# Mutating an antibody Fv against SpoIIID

The target is SpoIIID, a transcriptional regulator of sporulation in Bacillota. The site is mostly helical, covering the N-terminal helix and a neighboring helix with the loop that follows it.

Target sequence: MKDYIEERALEIAKYIISSKTTVRDAAKIFGVSKSTVHKDVTERLPKINPVVALQVKEIMDKNKAERHIRGGKATKLKYQSMNM

Starting Fv: VH: QVQLVESGGGVVRPGRSLRLSCAASGFTSGLPSMNWVRQAPGKGLEWVAYISSSGRYIYYRDSVKGRFTISRDDSKNTLYLQMNSLRTEDTAVYYCARSLGGGSPGGFHPREIAVWGLGTTVTVSS VL: DIVMTQSPLSLSVTPGEPASISCRSSQSLLHSNGYTYLDWYLQKPGHSPQLLIYLASHRFSGVPDRFSGSGSGTEYTLKISRVEAEDVGVYYCMQSIQTPPTFGQGTKLEIK

Computed backbone of the complex, before any changes:
Amino acid sequence: MKDYIEERALEIAKYIISSKTTVRDAAKIFGVSKSTVHKDVTERLPKINPVVALQVKEIMDKNKAERHIRGGKATKLKYQSMNM
Amino acid sequence: QVQLVESGGGVVRPGRSLRLSCAASGFTSGLPSMNWVRQAPGKGLEWVAYISSSGRYIYYRDSVKGRFTISRDDSKNTLYLQMNSLRTEDTAVYYCARSLGGGSPGGFHPREIAVWGLGTTVTVSS
Amino acid sequence: DIVMTQSPLSLSVTPGEPASISCRSSQSLLHSNGYTYLDWYLQKPGHSPQLLIYLASHRFSGVPDRFSGSGSGTEYTLKISRVEAEDVGVYYCMQSIQTPPTFGQGTKLEIK
């Protein structure tokens, strides 16, 4: 069980890094819950490979920041009648 | 932008050996899980071997088991296929390819083969 | 090994017309996790294969929405709502529910 979980965490991380994708998209591809993906990359991955864990964290933090910015921009663009 | 480029193909006689290499670019965190898939001239696709991200899970098609060895060198972002005791039926274009998707509780296995290399040709003839 | 059988093996289609390719597996591709591990690939002439559809019905990134996958159990279909010249090539289904993953024999799509 431990070996399988470690491999899953590494595989999810490398997918997120290479695709610059979200926890939601990774959960779909890997057939697990979003909470499982989050736990794998925030709690388990640092113990397995801290360098890769940091790379994933940077992408997740960027996606979170861009989601807040994109949400504000999307609302503004709707009022300006831009095609989104 | 991920690219996979194979090399090491050639023409050899039965019983000889070849080593294929797959140079990966665009992976900054080491290689993900990887496959070798082959295609005989005028034929369909045939999966050959798989190695997981950690190298812990390795699988082969039965017809190559004991003759072929898949391996990885993450410091060089390179995947290998050592092919020993080559037979005429091993003649094919060999692709390296990245799997997406994970395993089940019983382990990892190849799924969603999303990124493919350019291929390298292996010809085994007497 | 799971045997994957495609039909037809060759298909000639007028541009703008629909096309349909079938794939049958020798056993169910439904996993206990609720996902169906059936992929579709296209190999254009002179090119490496490319993933079109995964998990029976999900389009891979960048694949046009004229491609759709459906099916369950042991029978699966790839549909192209309006065939374009760039769709020419050989289509393969593949199961990935168990090792070894296995491909169908391929369906060659040509333009009339």
């Amino acid at each position: 069980m431990k070996d399988y979980i470690e491999e899953r965490a590494l595989e999810i991380a490398k997918y997120i890094i290479s695709s610059k994708t979200t926890v939601r998209d990774a959960a779909k591809i890997f057939g697990v819950s979003k909470s499982t993906v989050h736990k794998d990359v925030t709690e388990r991955l640092p113990k397995i490979n801290p360098v890769v864990a940091l790379q994933v964290k940077e992408i997740m933090d960027k996606n979170k920041a861009e989601r807040h910015i994109r949400g504000g921009k999307a609302t503004k663009l709707k009022y300006q009648s831009m095609n989104m | 932008q991920v690219q996979l480029v194979e090399s090491g193909g050639g023409v050899v006689r039965p019983g000889r050996s070849l080593r294929l290499s797959c140079a990966a670019s665009g992976f900054t965190s080491g290689l993900p899980s990887m496959n070798w898939v082959r295609q005989a001239p005028g034929k369909g696709l045939e999966w050959v071997a798989y190695i997981s991200s950690s190298g812990r899970y390795i699988y082969y098609r039965d017809s190559v088991k004991g003759r072929f060895t898949i391996s990885r060198d993450d410091s060089k972002n390179t995947l290998y296929l050592q092919m020993n005791s080559l037979r005429t039926e091993d003649t094919a274009v060999y692709y390296c390819a990245r799997s997406l998707g994970g395993g089940s509780p019983g382990g990892f296995h190849p799924r969603e083969i999303a990124v493919w290399g350019l291929g390298t040709t292996v010809t085994v003839s007497s | 090994d799971i045997v994957m059988t495609q039909s037809p093996l060759s298909l000639s289609v007028t541009p703008g017309e629909p096309a349909s390719i079938s794939c049958r597996s020798s056993q169910s591709l439904l996993h206990s996790n609720g996902y169906t591990y059936l992929d579709w690939y296209l190999q254009k002439p002179g090119h490496s294969p490319q993933l079109l559809i995964y998990l029976a019905s999900h389009r891979f990134s960048g694949v046009p929405d004229r491609f759709s996958g459906s099916g369950s159990g042991t029978e699966y279909t790839l549909k192209i709502s309006r065939v374009e010249a760039e769709d020419v090539g050989v289509y393969y289904c593949m199961q990935s529910i168990q090792t070894p993953p296995t491909f169908g024999q391929g369906t060659k799509l040509e333009i009339k």

All structures and effects on binding here are computed, and none has been checked by experiment. Numbering is sequential along each chain. Each mutant is built on and compared with the best design so far.

## Heavy-chain S33Y+F108E

Heavy-chain Ser33 in CDR-H1 hydrogen-bonds to target Glu11 through both backbone and side chain, while Phe108 in CDR-H3 lies against target Tyr4, Glu7, Arg8 and Glu11. The mutant is expected to be a weaker binder. It has no reliable pose, but tyrosine may crowd the serine's spot, and glutamate may be repelled by the acidic helix.

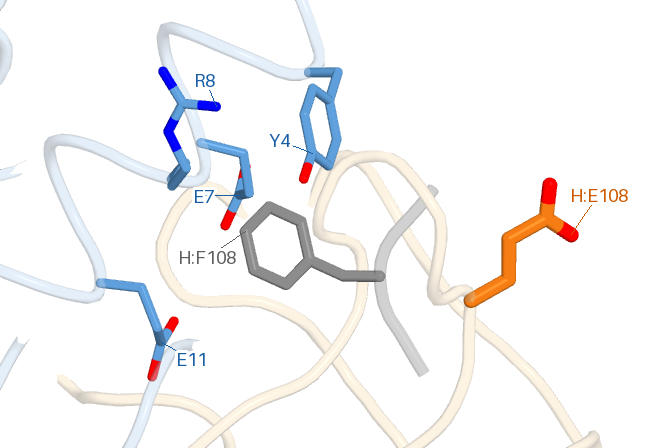
Heavy-chain F108E on the earlier pose, with the old side chain gray, the new one orange, and target Tyr4, Glu7, Arg8 and Glu11 blue. Each close-up shows one of several predicted models, with close polar atoms joined by dashes; the discussion ignores those that don't recur across predictions.

## Light-chain Y35N

Light-chain Tyr35 in CDR-L1 rests on Gly31 in the target's loop. With asparagine, the modelled interaction gets much stronger, and the mutation is carried forward. Asn35 keeps that contact and adds a hydrogen bond to the glycine's backbone. Glycine offers little except backbone, which probably suits a short amide better than a large ring.

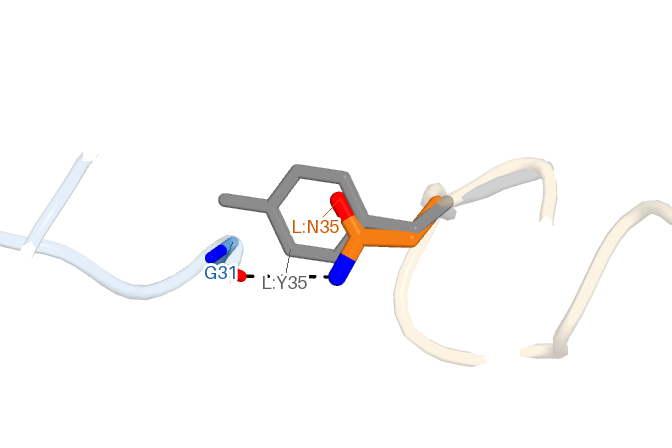
Light-chain Y35N beside target Gly31, with the old binder laid onto the new pose.

## Heavy-chain G101K

Heavy-chain Gly101 in CDR-H3 only grazes target Phe30. Lysine is strongly disfavored by the calculation. The mutant cannot be placed with confidence, so the cause is uncertain: there may be no room for a long side chain, or the loop may need backbone angles that glycine adopts most easily.

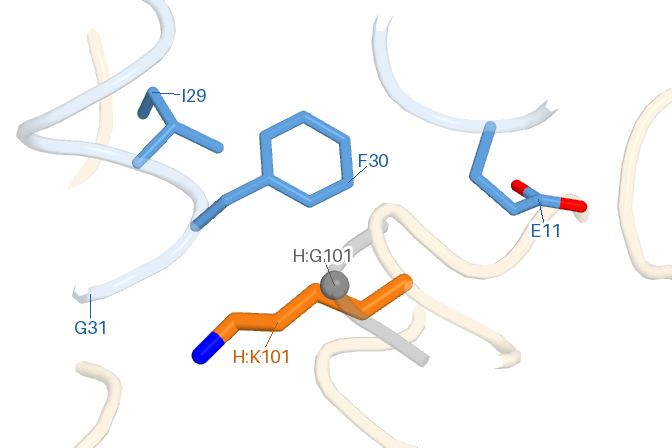
Heavy-chain G101K with target Glu11, Ile29, Phe30 and Gly31.

## Heavy-chain L31D+F108H

Heavy-chain Leu31 in CDR-H1 makes a backbone hydrogen bond to target Lys14, and Phe108 now contacts target Glu7 and Glu11. The pair is expected to reduce affinity sharply. No dependable pose emerges. Both mutations make a hydrophobic side chain more polar, which could disturb packing or loop shape, and either could be responsible.

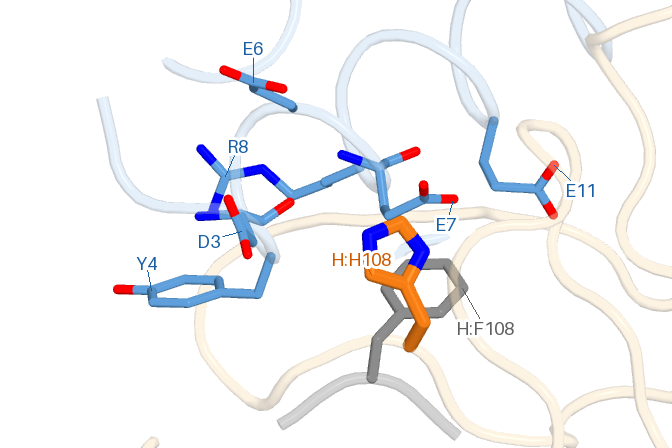
Heavy-chain F108H on the earlier pose, near target Tyr4, Glu7, Arg8 and Glu11.

## Heavy-chain S33H

Here heavy-chain Ser33, the hydrogen-bond partner of target Glu11, changes alone. This mutant is expected to be a much weaker binder. Its placement is too uncertain to read contacts from. Histidine can donate a hydrogen bond, but its ring probably cannot match the close geometry of a small hydroxyl.

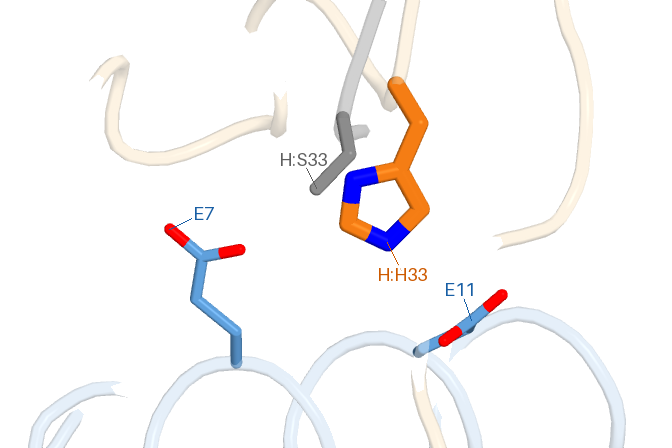
Heavy-chain S33H with target Glu7 and Glu11.

## Heavy-chain T28G+S33R

Heavy-chain Thr28 in CDR-H1 brushes target Ile17 and Gln55, while Ser33 holds target Glu11. The modelled interaction gets weaker. Arg33 keeps the backbone bond and forms a salt bridge with Glu11, but the pose shifts, and target Lys14 trades the backbone of heavy-chain Leu31 for those of Phe27 and Ser29. Fitting in arginine, or loosening the loop with glycine, may cost more than the charge pair returns.

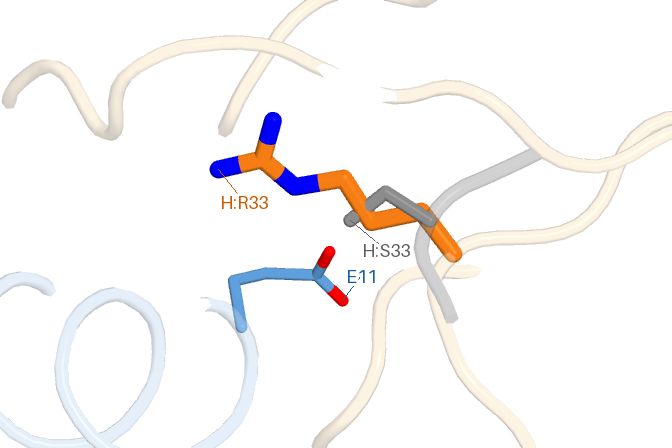
Heavy-chain S33R with target Glu11.

## Heavy-chain F27L

Heavy-chain Phe27 in CDR-H1 leans on target Ser18. Leucine leaves predicted affinity about the same and is not kept. It hardly reaches Ser18, but heavy-chain Thr28 gains a backbone hydrogen bond to target Gln55, and heavy-chain Ser29 and Ser52 meet target Ile17 and Glu7, respectively. These gains may offset the loss.

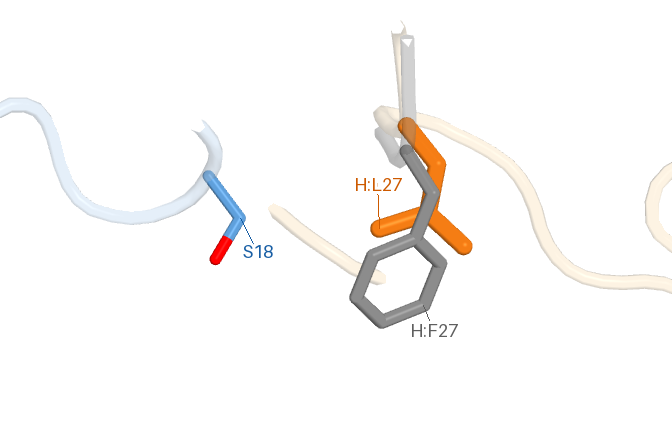
Heavy-chain F27L with target Ser18.

## Heavy-chain S99D

Heavy-chain Ser99 in CDR-H3 makes only glancing contact with target Glu11. Aspartate is disfavored by the calculation. It puts a negative charge near that glutamate, so repulsion between the carboxylates is the likely reason.

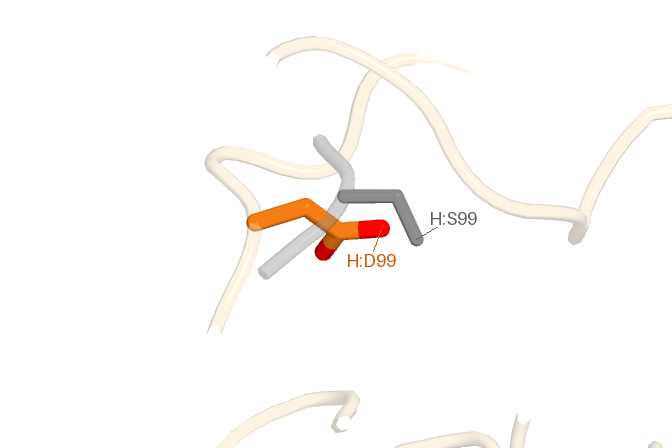
Heavy-chain S99D, with no target residue close enough to draw.

## Heavy-chain G107M

Heavy-chain Gly107 in CDR-H3 skims target Tyr4. With methionine the modelled interaction is essentially unchanged, so glycine stays. Met107 finds no lasting contact, although heavy-chain Thr28 gains a backbone bond to target Gln55. Added hydrophobic surface presumably offers little unless it meets the target.

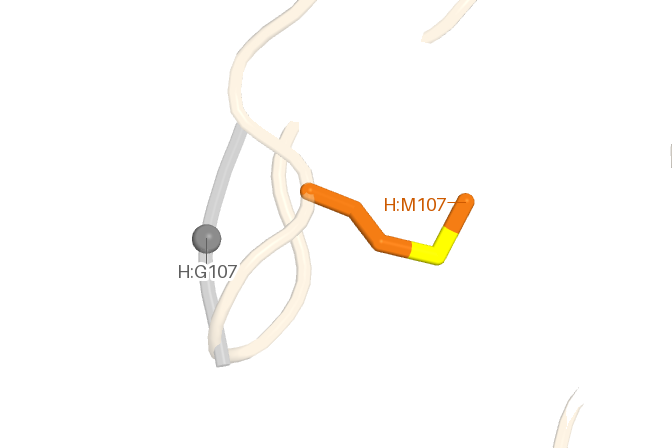
Heavy-chain G107M, with no target residue within drawing range.

## Heavy-chain S54Y

Heavy-chain Ser54 in CDR-H2 hydrogen-bonds to target Glu7 with its backbone and its hydroxyl. Tyrosine is expected to reduce affinity. The ring settles against target Leu10, but the bonds to Glu7 disappear, and heavy-chain Phe27 leaves target Ser18. The new packing apparently cannot replace well-placed donors around a carboxylate.

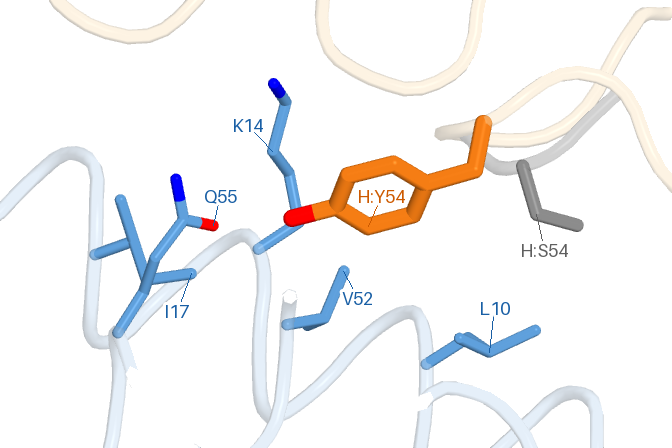
Heavy-chain S54Y near target Leu10, Lys14 and Ile17, with the old binder laid onto the new pose.

## Heavy-chain S53T+G103Q

Heavy-chain Ser53 in CDR-H2 hydrogen-bonds to target Glu7 through its backbone and to Glu11 through its hydroxyl. Heavy-chain Gly103 in CDR-H3 lightly touches target Tyr4 and Arg8. The mutant is expected to be a stronger binder, and both mutations are carried forward.

Thr53 keeps the backbone bond, packs against target Glu7, Leu10 and Glu11, and hydrogen-bonds to Lys14, while Gln103 has no consistent contact in this model. Threonine's extra methyl plausibly improves the fit to the helix, but neither mutation is tested alone.

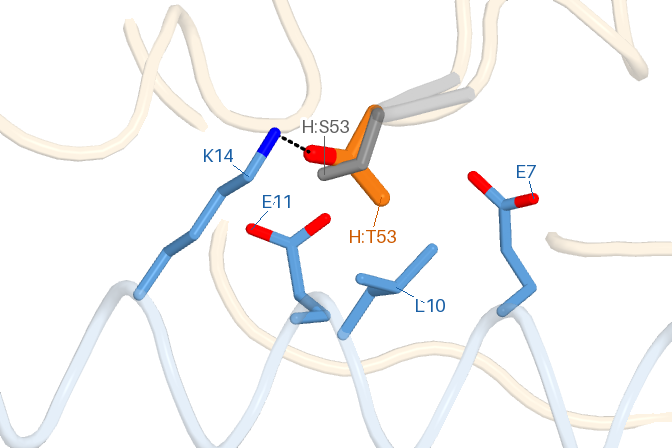
Heavy-chain S53T with target Glu7, Leu10, Glu11 and Lys14.

## Heavy-chain L31F+L100N

Heavy-chain Leu31 offers its backbone to target Lys14, and Leu100 in CDR-H3 sits against target Tyr15 and Ile29. The modelled interaction gets far weaker. Both new residues make only marginal contact. Target Lys14 loses its bonds to heavy-chain positions 31 and 53, and target Glu11 loses the backbone bond from heavy-chain Ser33, though it gains other partners. A disturbed CDR-H1 and a polar amide on a hydrophobic patch could both contribute.

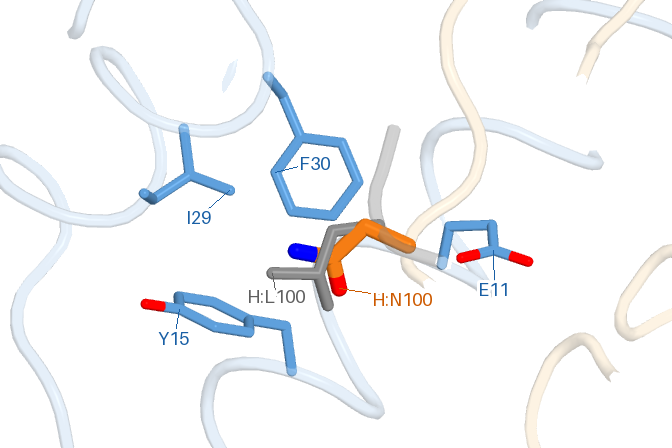
Heavy-chain L100N with target Glu11, Tyr15, Ile29 and Phe30.

## Heavy-chain F108T + light-chain L55I

Heavy-chain Phe108 covers target Tyr4, Glu7 and Arg8, while light-chain Leu55 in CDR-L2 just reaches target Lys28, Ile29 and Gly31. The pair is heavily disfavored by the calculation. Thr108 retains only Tyr4, Ile55 has no stable contact, and light-chain Asn35 loses its hold on target Gly31. Threonine is probably too small to replace the ring, though the light-chain losses may matter as much.

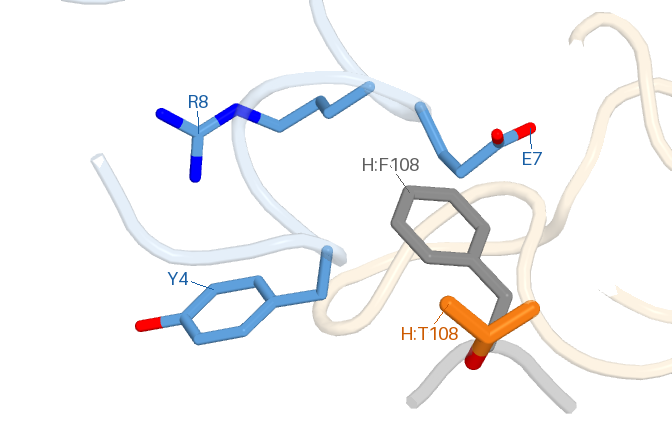
Heavy-chain F108T with target Tyr4, Glu7 and Arg8.

## Heavy-chain S29F+T53S

Heavy-chain Ser29 in CDR-H1 contacts target Ile17, and Thr53 nestles against target Glu7, Leu10 and Glu11. This mutant is expected to be a weaker binder. Phe29 spreads over target Ile17, Val51, Val52 and Gln55, while Ser53 keeps the hydrogen bonds to Glu7 and Lys14 but loses the packing. That fits a useful role for the threonine methyl, although Phe29 may carry its own cost.

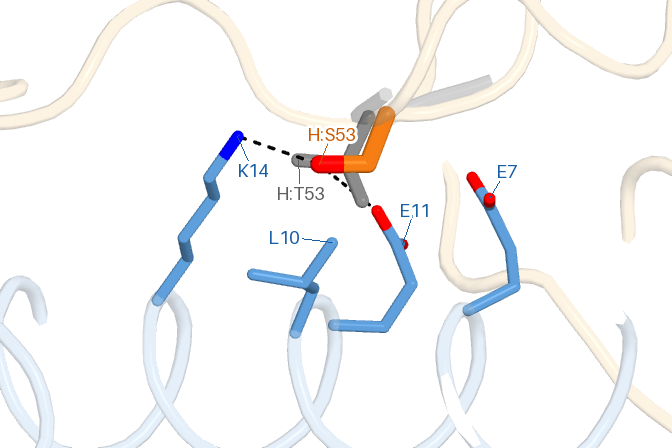
Heavy-chain T53S with target Glu7, Leu10, Glu11 and Lys14.

## Heavy-chain G30R + light-chain F60Y

Heavy-chain Gly30 in CDR-H1 grazes target Lys14, and light-chain Phe60 in CDR-L2 rests on target Ile29. Together the mutations are expected to reduce affinity greatly. Without a trustworthy pose, the reasons are tentative: arginine brings bulk and positive charge near a lysine, and tyrosine adds a hydroxyl near a nonpolar contact.

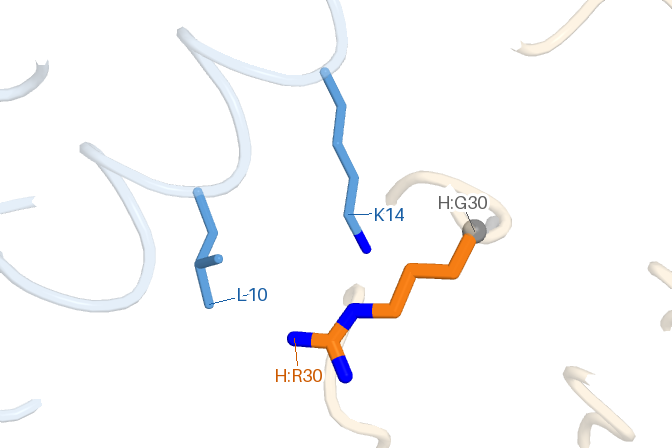
Heavy-chain G30R on the earlier pose, with target Leu10 and Lys14.

## Heavy-chain A114L

Heavy-chain Ala114, near the end of CDR-H3, has no regular contact with the target. Leucine is expected to enhance affinity and joins the best design so far. It reaches target Tyr15 and Ile29, while heavy-chain Arg98 gives up its packing on Tyr15 and its hydrogen bond to target Ser18. Covering hydrophobic surface beyond alanine's reach seems worth that trade.

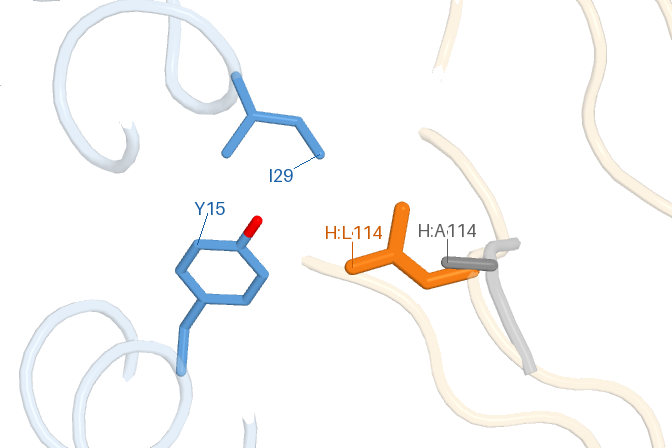
Heavy-chain A114L with target Tyr15 and Ile29, the old binder laid onto the new pose.

## Heavy-chain R98S

Heavy-chain Arg98, a framework residue just before CDR-H3, now forms a salt bridge with target Glu11. With serine, the modelled interaction gets weaker. Ser98 falls short of the target, and heavy-chain Phe27 loses its contact with target Ser18. The missing charge pair is the simplest explanation.

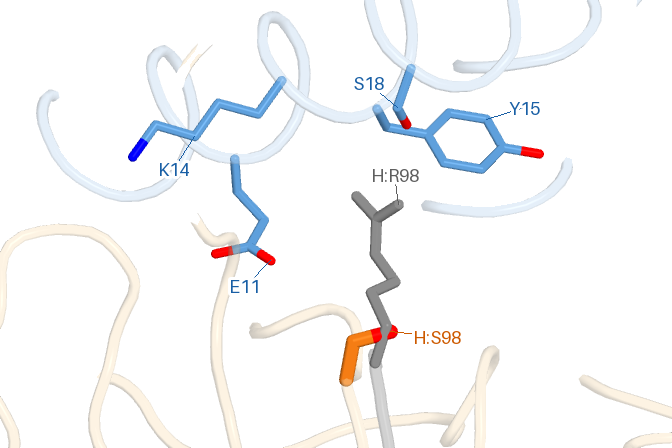
Heavy-chain R98S with target Glu11, Lys14, Tyr15 and Ser18.

## Heavy-chain S33G+R98K

Heavy-chain Ser33 and Arg98 both engage target Glu11, by hydrogen bonds and a salt bridge respectively. The mutant is strongly disfavored by the calculation. Gly33 keeps only the backbone bond, and Lys98 hydrogen-bonds to target Ser18 instead, so preserving the charge does not preserve the bridge here. Heavy-chain Thr53 switches its hydrogen bond from target Lys14 to Glu11, which apparently cannot make up for the lost partners.

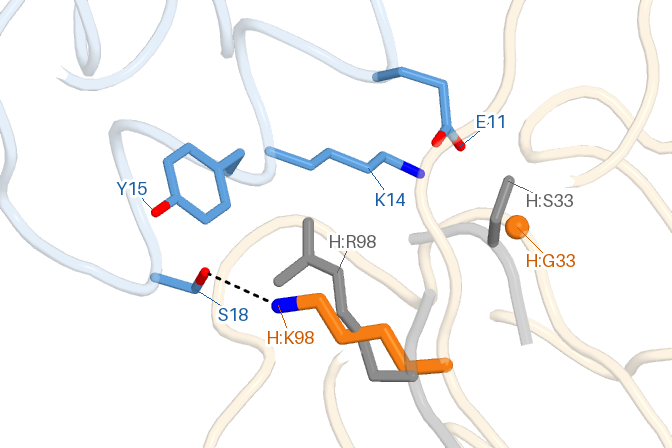
Heavy-chain S33G+R98K with target Glu11, Lys14, Tyr15 and Ser18.

## The final design and what SpoIIID wants from a binder

The best design overall combines light-chain Y35N with heavy-chain S53T+G103Q+A114L. It is expected to be a much stronger binder than the starting Fv, and its interface is predicted with confidence. In this model, heavy-chain Gln103 also contacts target Tyr4.

Final sequence: VH: QVQLVESGGGVVRPGRSLRLSCAASGFTSGLPSMNWVRQAPGKGLEWVAYISTSGRYIYYRDSVKGRFTISRDDSKNTLYLQMNSLRTEDTAVYYCARSLGGQSPGGFHPREILVWGLGTTVTVSS VL: DIVMTQSPLSLSVTPGEPASISCRSSQSLLHSNGNTYLDWYLQKPGHSPQLLIYLASHRFSGVPDRFSGSGSGTEYTLKISRVEAEDVGVYYCMQSIQTPPTFGQGTKLEIK

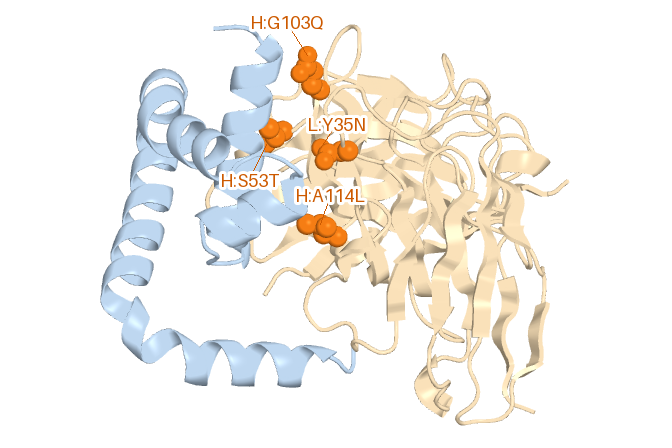
The whole final complex, with the target pale blue, the binder pale orange and side chains that differ from the start as orange spheres.

Around target Glu7 and Glu11, the predictions favor small hydroxyl side chains: serine at heavy-chain positions 33, 52 and 54, and threonine at 53. Heavy-chain Arg56 complements target Glu6 and Glu7, and heavy-chain Arg98 pairs with Glu11. Target Lys14 takes hydrogen bonds with heavy-chain Thr53 and the backbone of Leu31.

On either side of this polar center, they favor hydrophobic packing. Heavy-chain Phe108 lies over target Tyr4, Glu7 and Arg8, although its replacements all come with a second mutation. Heavy-chain Leu100 and Leu114 cover the target's Tyr15, Ile29 and Phe30 patch, with light-chain Tyr54 and Phe60 also meeting Ile29. Beside target Gly31, they prefer a short amide at light-chain position 35 that can bond to the backbone.

The predictions argue against bulky residues at heavy-chain positions 33 and 54, lysine in place of heavy-chain Gly101, negative charge near target Glu11, and mutations that strip Glu7 or Glu11 of their side-chain partners.